# Antibody Fv design against a WYL domain-containing protein

Target, a WYL domain-containing protein from Hyphomicrobiales (residues unprefixed): MHQGTLCDAIKGKNVITIRYDDDILERTFAPYIVYRSTKNNVLVAGYQINNPAEPFENNEWRNLTVDKLKAISITNDTFRVDVEFDPFHERYRGRVICHVSKYGQ

Starting Fv (heavy chain H: and light chain L:, each numbered sequentially): VH: QVQLVESGGGVVQPGRSLRLSCAASGFNLSNNNMHWVRQAPGKGLEWVAVIYAIFDGKYYTDSVKGRFTISRDNSKNTLYLQMNTLRAEDTAVYYCARFPFYVHVAFKNYNNVWGKGTTVTVSS VL: DIQMTQSPSSLSASVGDRVTITCRASQSISDDLNWYQQKPGKAPKLLIYAASRLQSGVPSRFSGSGSGTDFTLTISSLQPEDFATYYCQQDLNRKITFGGGTKVEIK

Predicted starting complex, target first:
Amino acid sequence: MHQGTLCDAIKGKNVITIRYDDDILERTFAPYIVYRSTKNNVLVAGYQINNPAEPFENNEWRNLTVDKLKAISITNDTFRVDVEFDPFHERYRGRVICHVSKYGQ
Amino acid sequence: QVQLVESGGGVVQPGRSLRLSCAASGFNLSNNNMHWVRQAPGKGLEWVAVIYAIFDGKYYTDSVKGRFTISRDNSKNTLYLQMNTLRAEDTAVYYCARFPFYVHVAFKNYNNVWGKGTTVTVSS
Amino acid sequence: DIQMTQSPSSLSASVGDRVTITCRASQSISDDLNWYQQKPGKAPKLLIYAASRLQSGVPSRFSGSGSGTDFTLTISSLQPEDFATYYCQQDLNRKITFGGGTKVEIK
């Protein structure tokens, strides 16, 4: 379970590298929120900065299943929080484990 | 490789409607914040509308609220601007754009893209 | 809404001159400011993002500075191809706004 590491990265607004599901190569990811889905799966949502298996211009919002994470490393690089993000959105209601602060960009 | 192409402009009478389209290639429109910006002849840039990726939040400049609707069709990778009750002051070149968005400052592939624009003329 | 006041509205300068364009926000926008160049009949082109970061492929004679409410675009040595209109743009809030533009004329 990588939940604690994800929440540490989220608190620091740190970019992470992850190996996800069947990936051969690592993705770079900016994690915003860890929450429990209505099916009781733990998800991490954020911006996928780069995935070598995908087009070069990524920077796309994604939801990943935490149980499918094979590896995580926290980098020293930080990221900007999207102004639209709202951890209190009804999508997450009552199921938030941790989330980015919008202060201190 | 990344490209935006607007279409649907034309000459229309006041009070009529027009729908602009913006076809995106090289990226998934649904996962990106997308904007419309207009420029009246001889004038500056005016932001018109945005649709956000995260929650499909839609926001408009005050002069078009209630008349214009931004939307997208993810299956066609196409952004739309429905313009109802057109007025002479809506005459402009309309651009669709993906504005600067940087999640991480070390990446130099900045994702700003503008289309070439499509012209809307509202006149009697 | 955040208003962006850009000055001057126009200027004339010679090749080789140092040109400075300013932009003032009606409230603090931190470093959430972008600069664009637009040539006649063309879509705008991004020059500077996050107040001071140079976009890939933009000549190093362009630079941006400032934070909070007061921002500056500088062209250190004006070239003939720099004839254009320049816009600042804030993206702090969900609604963005542009400055009124600065037309740069080359003599």

All structures were computer models, and all effects on binding were predicted from them rather than measured.

## Trial 1

H:I54→D, compared with the starting design, was predicted to reduce affinity and was dropped. The isoleucine, in CDR-H2, had rested against target W61, D82, E84 and F85, with a backbone hydrogen bond to R91. The variant could not be placed reliably, but a carboxylate probably suited this aromatic, acidic patch poorly.

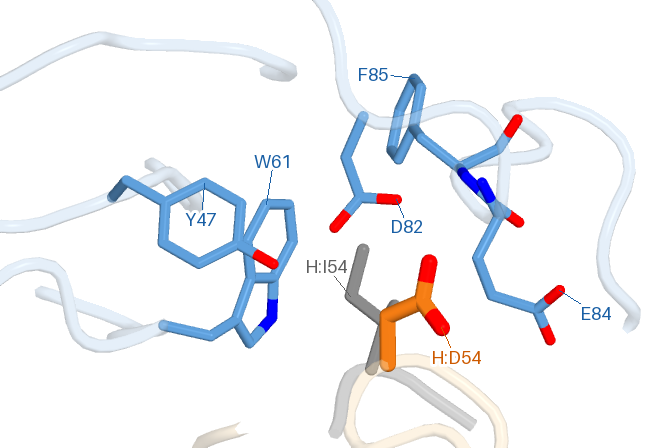
H:I54→D laid onto the earlier pose, with the old side chain gray, the new one orange and target Y47, W61, D82, E84 and F85 blue. Here and below, any dashes link polar atoms that lie close in one sampled model; the text goes by what most predictions agree on, which may be fewer bonds.

## Trial 2

With H:Y59→T, predicted recognition of the target deteriorated, so the tyrosine stayed. This CDR-H2 residue had lain against E84 and hydrogen-bonded to it. No dependable pose emerged for the variant; threonine also has a hydroxyl, but may have been too short to reach.

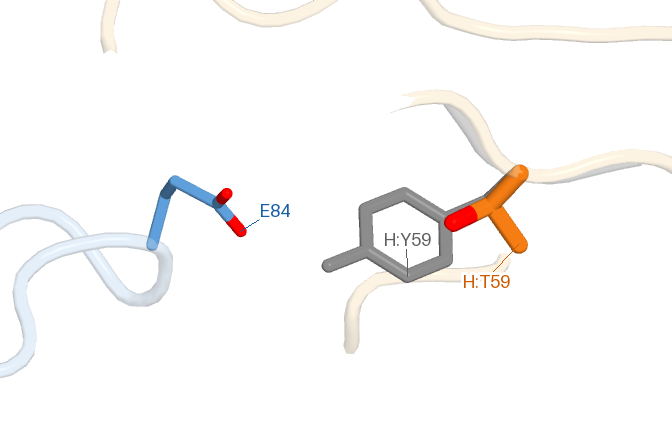
H:Y59→T laid onto the earlier pose, beside target E84.

## Trial 3

H:I54→F, H:R98→I and L:L92→I together appeared detrimental to modelled binding and were discarded. Only H:I54 had been closely engaged: H:R98 in CDR-H3 had no consistent partner, and L:L92 in CDR-L3 merely grazed V83. Phenylalanine may have crowded the site by W61 and F85, but the new pose was uncertain and no single change could be blamed.

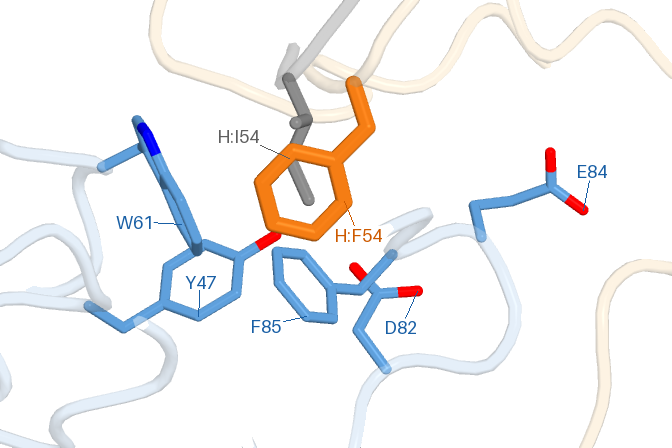
H:I54→F with target Y47, W61, D82, E84 and F85.

## Trial 4

H:G26→E, H:Y52→W and H:V103→T were predicted to lower affinity and were not kept. H:G26 in CDR-H1 had made no lasting contact, while H:Y52 in CDR-H2 had covered V83 and E84. H:V103 in CDR-H3 had nestled among Y47, I49 and F79, its backbone bonded to that of R80. A larger ring at H:52 or a hydroxyl in the hydrophobic site of H:103 could have been responsible, but there was no trustworthy pose to check.

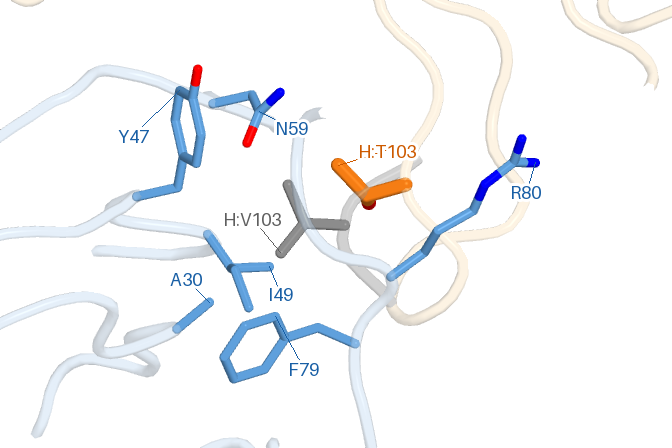
H:V103→T with target Y47, I49, F79 and R80.

## Trial 5

After H:Y52→I, predicted recognition continued essentially unaltered, and the starting design remained the best design so far. Isoleucine kept the contact with E84 but gave up V83. Elsewhere, H:I54 reached Y47 and H:N31 lost its hydrogen bond to E60. An aromatic ring thus seemed dispensable at H:52.

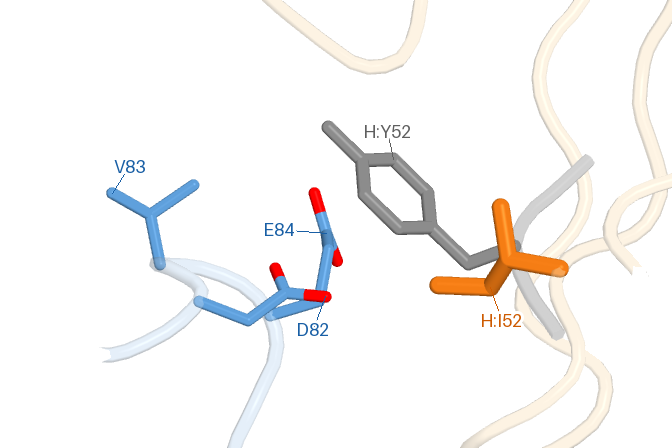
H:Y52→I with target D82, V83 and E84.

## Trial 6

L:D32→Y appeared highly beneficial to predicted binding and was carried forward. In CDR-L1, a salt bridge to R80 gave way to a ring lying against that arginine. Aromatic rings pair well with arginine's flat, charged end, and neighbouring L:D31 supplied a salt bridge to R80, which may explain the gain.

Contacts around E84 also reorganized and may have contributed. It gained backbone hydrogen bonds from H:I54, H:F55 and H:G57, while losing its packing with H:I54, its hydrogen bond with H:Y59 and its salt bridge with L:R94.

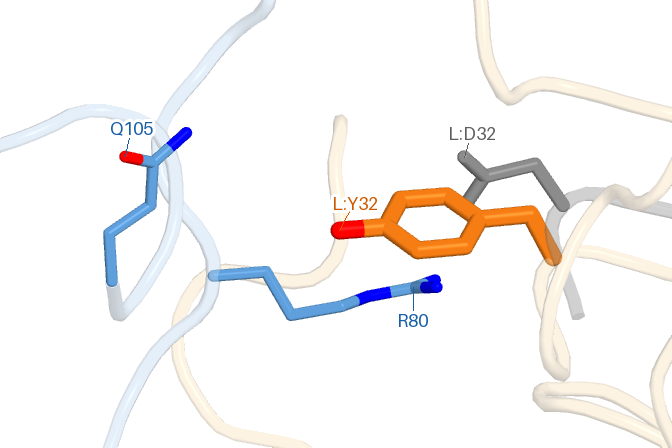
L:D32→Y with target R80 and Q105.

## Trial 7

H:A53→G, H:F55→L and L:D31→E, compared with the best design so far, were predicted to reduce affinity and were dropped. In CDR-H2, H:F55 had spanned E84, F85, D86, H89, R91 and Y92, whereas leucine reached only E84 and H89. H:53 was marginal before and after. Glutamate at L:31 lost the salt bridge to R80 despite keeping the charge, and H:R98 lost one to E57. Either the reduced packing or the missing charge pairs could have mattered.

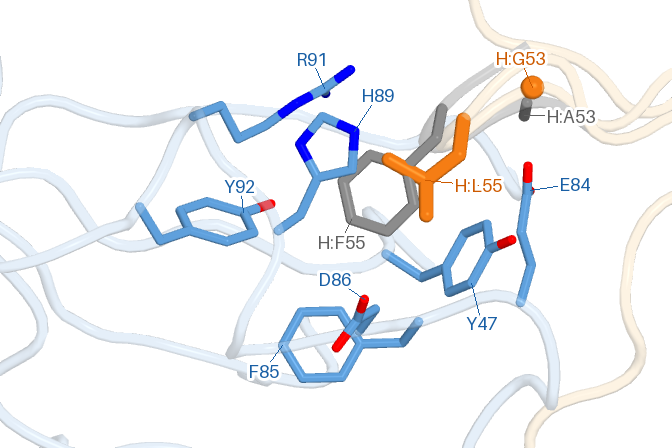
H:F55→L and H:A53→G with target Y47, E84, F85, D86, H89, R91 and Y92.

## Trial 8

With H:F27→R, H:H104→F and H:V105→I, recognition was expected to stay about the same, and none was adopted. All three original residues had only skimmed the target. The CDR-H1 arginine now met F56 and formed a salt bridge with E60; in CDR-H3, phenylalanine met R80 and isoleucine met V15 and I49. H:R98 lost its bridge to E57. The added contacts brought no clear net benefit.

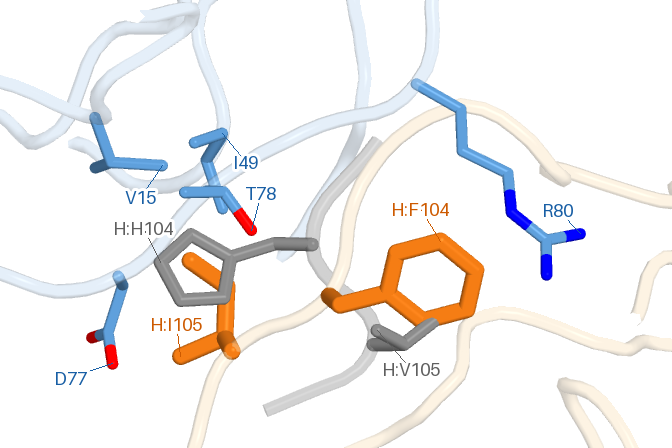
H:H104→F and H:V105→I with target V15, I49, D77, T78 and R80.

## Trial 9

H:F55→I appeared severely detrimental to computed binding and was rejected. The phenylalanine had touched E84, F85, D86, H89, R91 and Y92, and without it no reliable binding arrangement was found. Together with the shrunken footprint of leucine in trial 7, this suggested that the site called for a broad, flat ring and that hydrophobicity alone was insufficient.

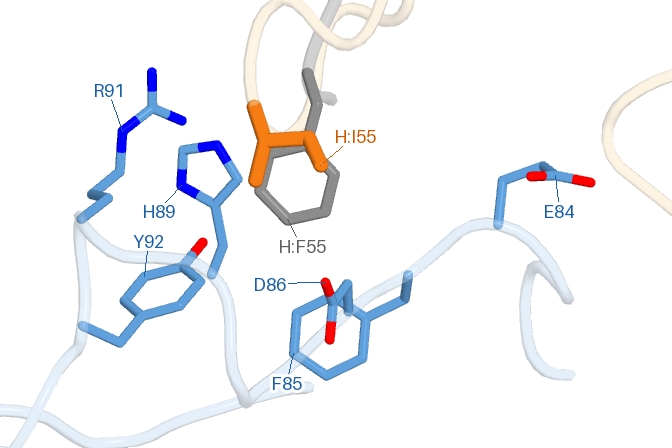
H:F55→I with target E84, F85, D86, H89, R91 and Y92.

## Trial 10

H:G57→F, H:N111→W and L:Y32→L were predicted to weaken affinity and were set aside. Phenylalanine in CDR-H2 traded the glycine's backbone bond to E84 for contact with H89. Tryptophan in CDR-H3 reached F56, where asparagine had only brushed E57 and N59, and leucine still lay against R80.

The Fv shifted, bringing H:V2 to F56 and H:N32 to E60. It lost the H:N31–E60 and H:N33–D82 hydrogen bonds and the H:Y52–V83 contact. The cost could not be assigned to any one change.

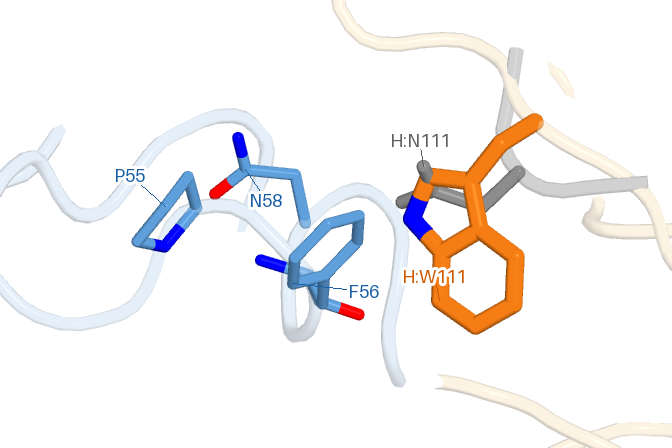
H:N111→W with target P55, F56 and N58, the old binder laid onto the new pose.

## Trial 11

When H:N111→D was made, predicted recognition hardly changed, and asparagine was retained. Its faint contact with E57 and N59 vanished, as did the H:R98–E57 salt bridge. As in trial 8, that bridge seemed expendable.

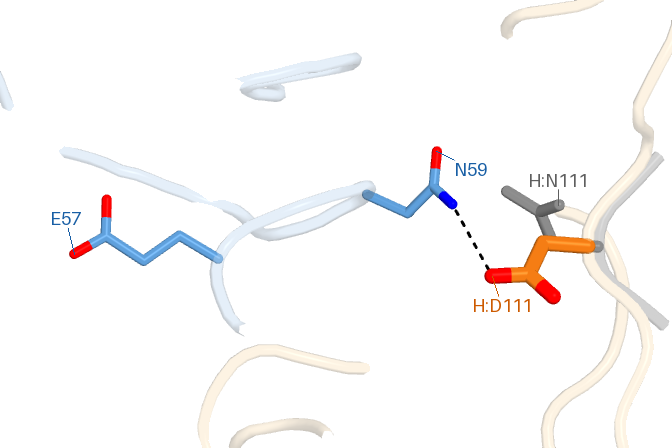
H:N111→D with target E57 and N59.

## Trial 12

H:D56→G, H:V103→I and L:L92→Y appeared strongly beneficial to modelled binding, and all joined the best design so far. Glycine in CDR-H2 made a backbone hydrogen bond to E84, which aspartate had scarcely contacted, and removed a negative charge near that glutamate. Isoleucine kept the valine's contact with I49 and extended to F79. Tyrosine replaced a glancing touch on V83 with packing and a backbone hydrogen bond to target Y103. H:N31 lost its hydrogen bond to E60. Each change was a plausible contributor, but none was tested alone.

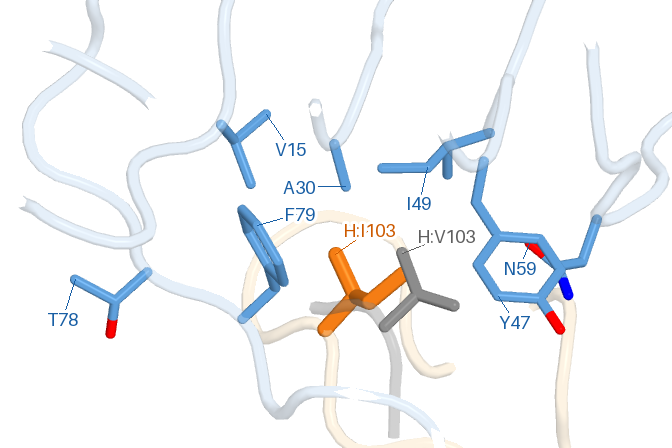
H:V103→I with target V15, Y47, I49, T78 and F79.

## Trial 13

H:N33→I, compared with the best design so far, was predicted to reduce affinity and was not kept. The CDR-H1 asparagine had hydrogen-bonded to D82, whereas isoleucine found no stable partner. Loss of that bond, which a hydrocarbon side chain cannot make, was the likely cause.

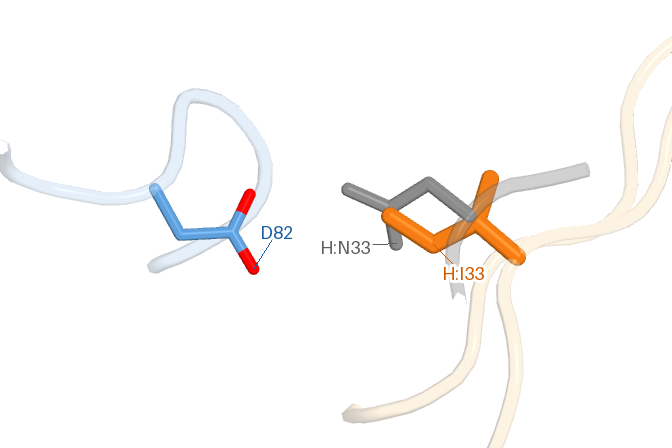
H:N33→I with target D82.

## Trial 14

With H:N31→Y, H:I54→R and L:D31→Y, predicted recognition deteriorated sharply, and the set was discarded. Neither tyrosine engaged the target, so H:31 lost E60 and L:31 lost its salt bridge and backbone bond to R80. Arginine kept the backbone bonds of H:54 and contacted Y47 and E84, hydrogen-bonding to the former, but relinquished W61, D82 and F85. L:R94 also lost its bond to the E84 backbone. New contacts from H:F55 to W61 and from L:D91 to R80 apparently did not offset the combined losses.

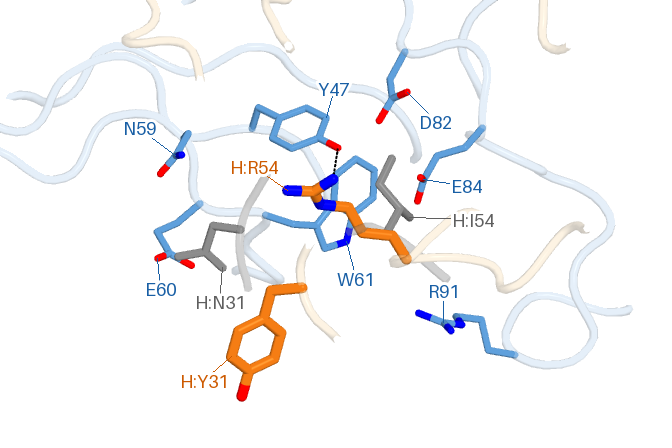
H:I54→R and H:N31→Y with target Y47, E60, W61, D82, E84 and R91.

## Trial 15

L:R94→L appeared beneficial to predicted binding and was carried forward. The CDR-L3 arginine had touched V83 and hydrogen-bonded to the E84 backbone; leucine settled against both residues. Arginine's original salt bridge had disappeared in trial 6, so a nonpolar side chain may have covered this spot without the cost of partly burying a charge. Farther away, H:V2 met E57, while H:G26 and H:N31 gained hydrogen bonds to the backbones of E57 and N59, respectively.

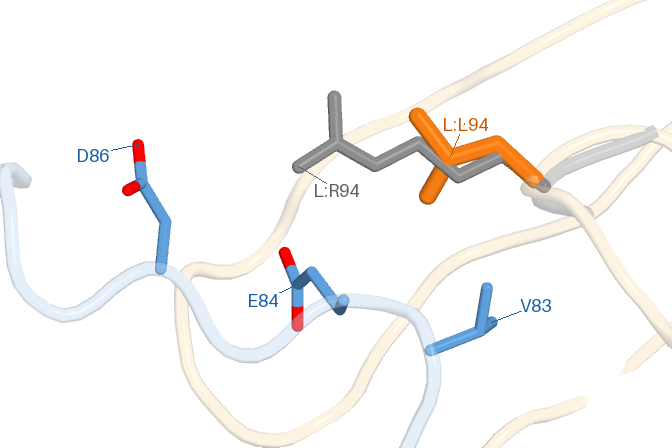
L:R94→L with target V83, E84 and D86.

## Trial 16

L:Y92→W was predicted to lower affinity, so tyrosine stayed. Tryptophan lost both the packing and the backbone bond with target Y103 and only grazed V83, suggesting that the larger ring did not fit the same way. H:F107 gained contact with I49, but H:Y102 lost its backbone bond to R80 and H:N109 its packing against P52.

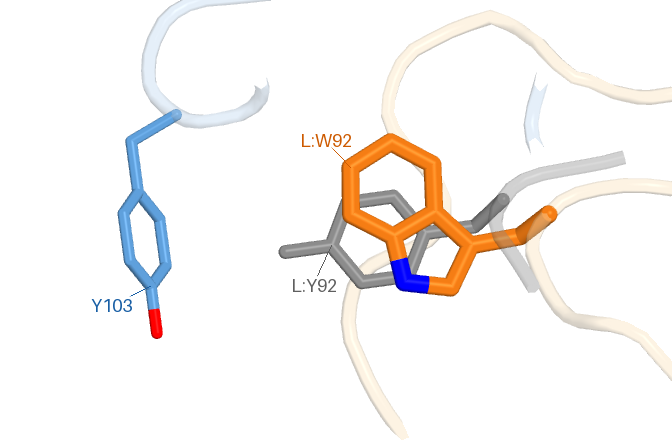
L:Y92→W with target Y103.

## Trial 17

After H:I54→L, modelled recognition remained much the same, and isoleucine was retained. Leucine preserved the contacts with W61 and F85 and the backbone bonds to E84 and R91, but let go of Y47 and D82. The pose moved: CDR-H3 gained contacts with I49, R80 and D82, while H:V2 and H:G26 parted from E57 and H:N28 from F56. Either aliphatic isomer seemed acceptable.

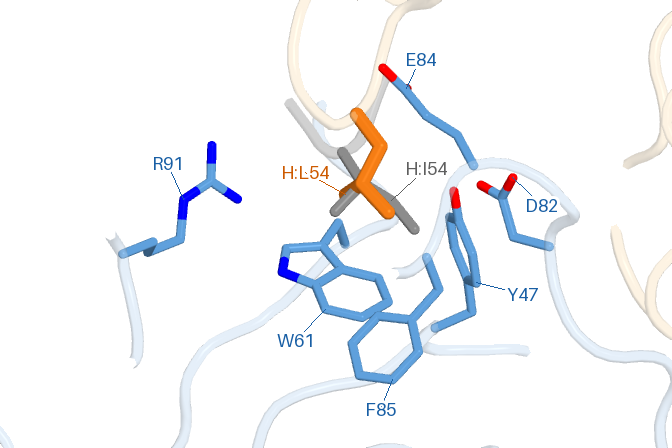
H:I54→L with target Y47, W61, D82, E84, F85 and R91.

## Final design

The best design overall combined L:D32→Y, H:D56→G, H:V103→I, L:L92→Y and L:R94→L. It was predicted to bind far better than the start, with a confidently modelled interface.

Final sequence: VH: QVQLVESGGGVVQPGRSLRLSCAASGFNLSNNNMHWVRQAPGKGLEWVAVIYAIFGGKYYTDSVKGRFTISRDNSKNTLYLQMNTLRAEDTAVYYCARFPFYIHVAFKNYNNVWGKGTTVTVSS VL: DIQMTQSPSSLSASVGDRVTITCRASQSISDYLNWYQQKPGKAPKLLIYAASRLQSGVPSRFSGSGSGTDFTLTISSLQPEDFATYYCQQDYNLKITFGGGTKVEIK

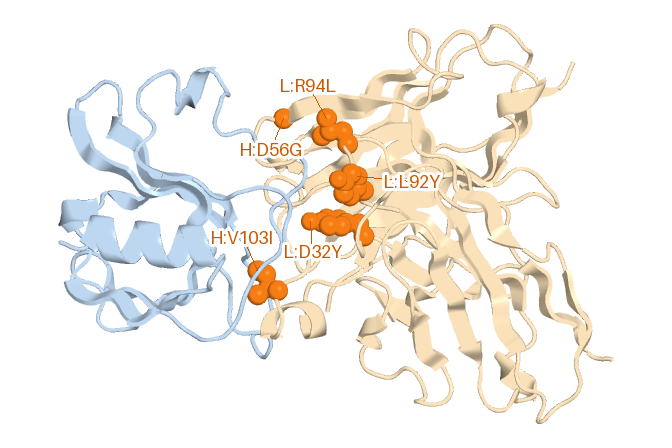
The whole final complex, with the target pale blue, the binder pale orange and side chains that differ from the start as orange spheres.

## What the predictions favored

The predictions favored an interface anchored by CDR-H2, with isoleucine or leucine at H:54 against W61 and F85, and phenylalanine at H:55 reaching H89, R91 and Y92. The backbone from H:54 to H:57, ending in two glycines, held E84. Asparagine at H:33, bonded to D82, and tyrosine at H:59 each outperformed the one replacement tried.

On the light chain, they favored tyrosine at L:32 against R80, with aspartates at L:31 and L:91 supplying salt bridges, tyrosine at L:92 against target Y103, and leucine at L:94 over V83 and E84. Isoleucine at H:103 fitted against I49 and F79, although its benefit, like that of glycine at H:56, was never isolated.

They argued against aspartate at H:54, isoleucine at H:55 or H:33, threonine at H:59 and tryptophan at L:92. Arginine or phenylalanine at H:54 and replacements of L:D31 were also disfavored, but only in combination with other changes.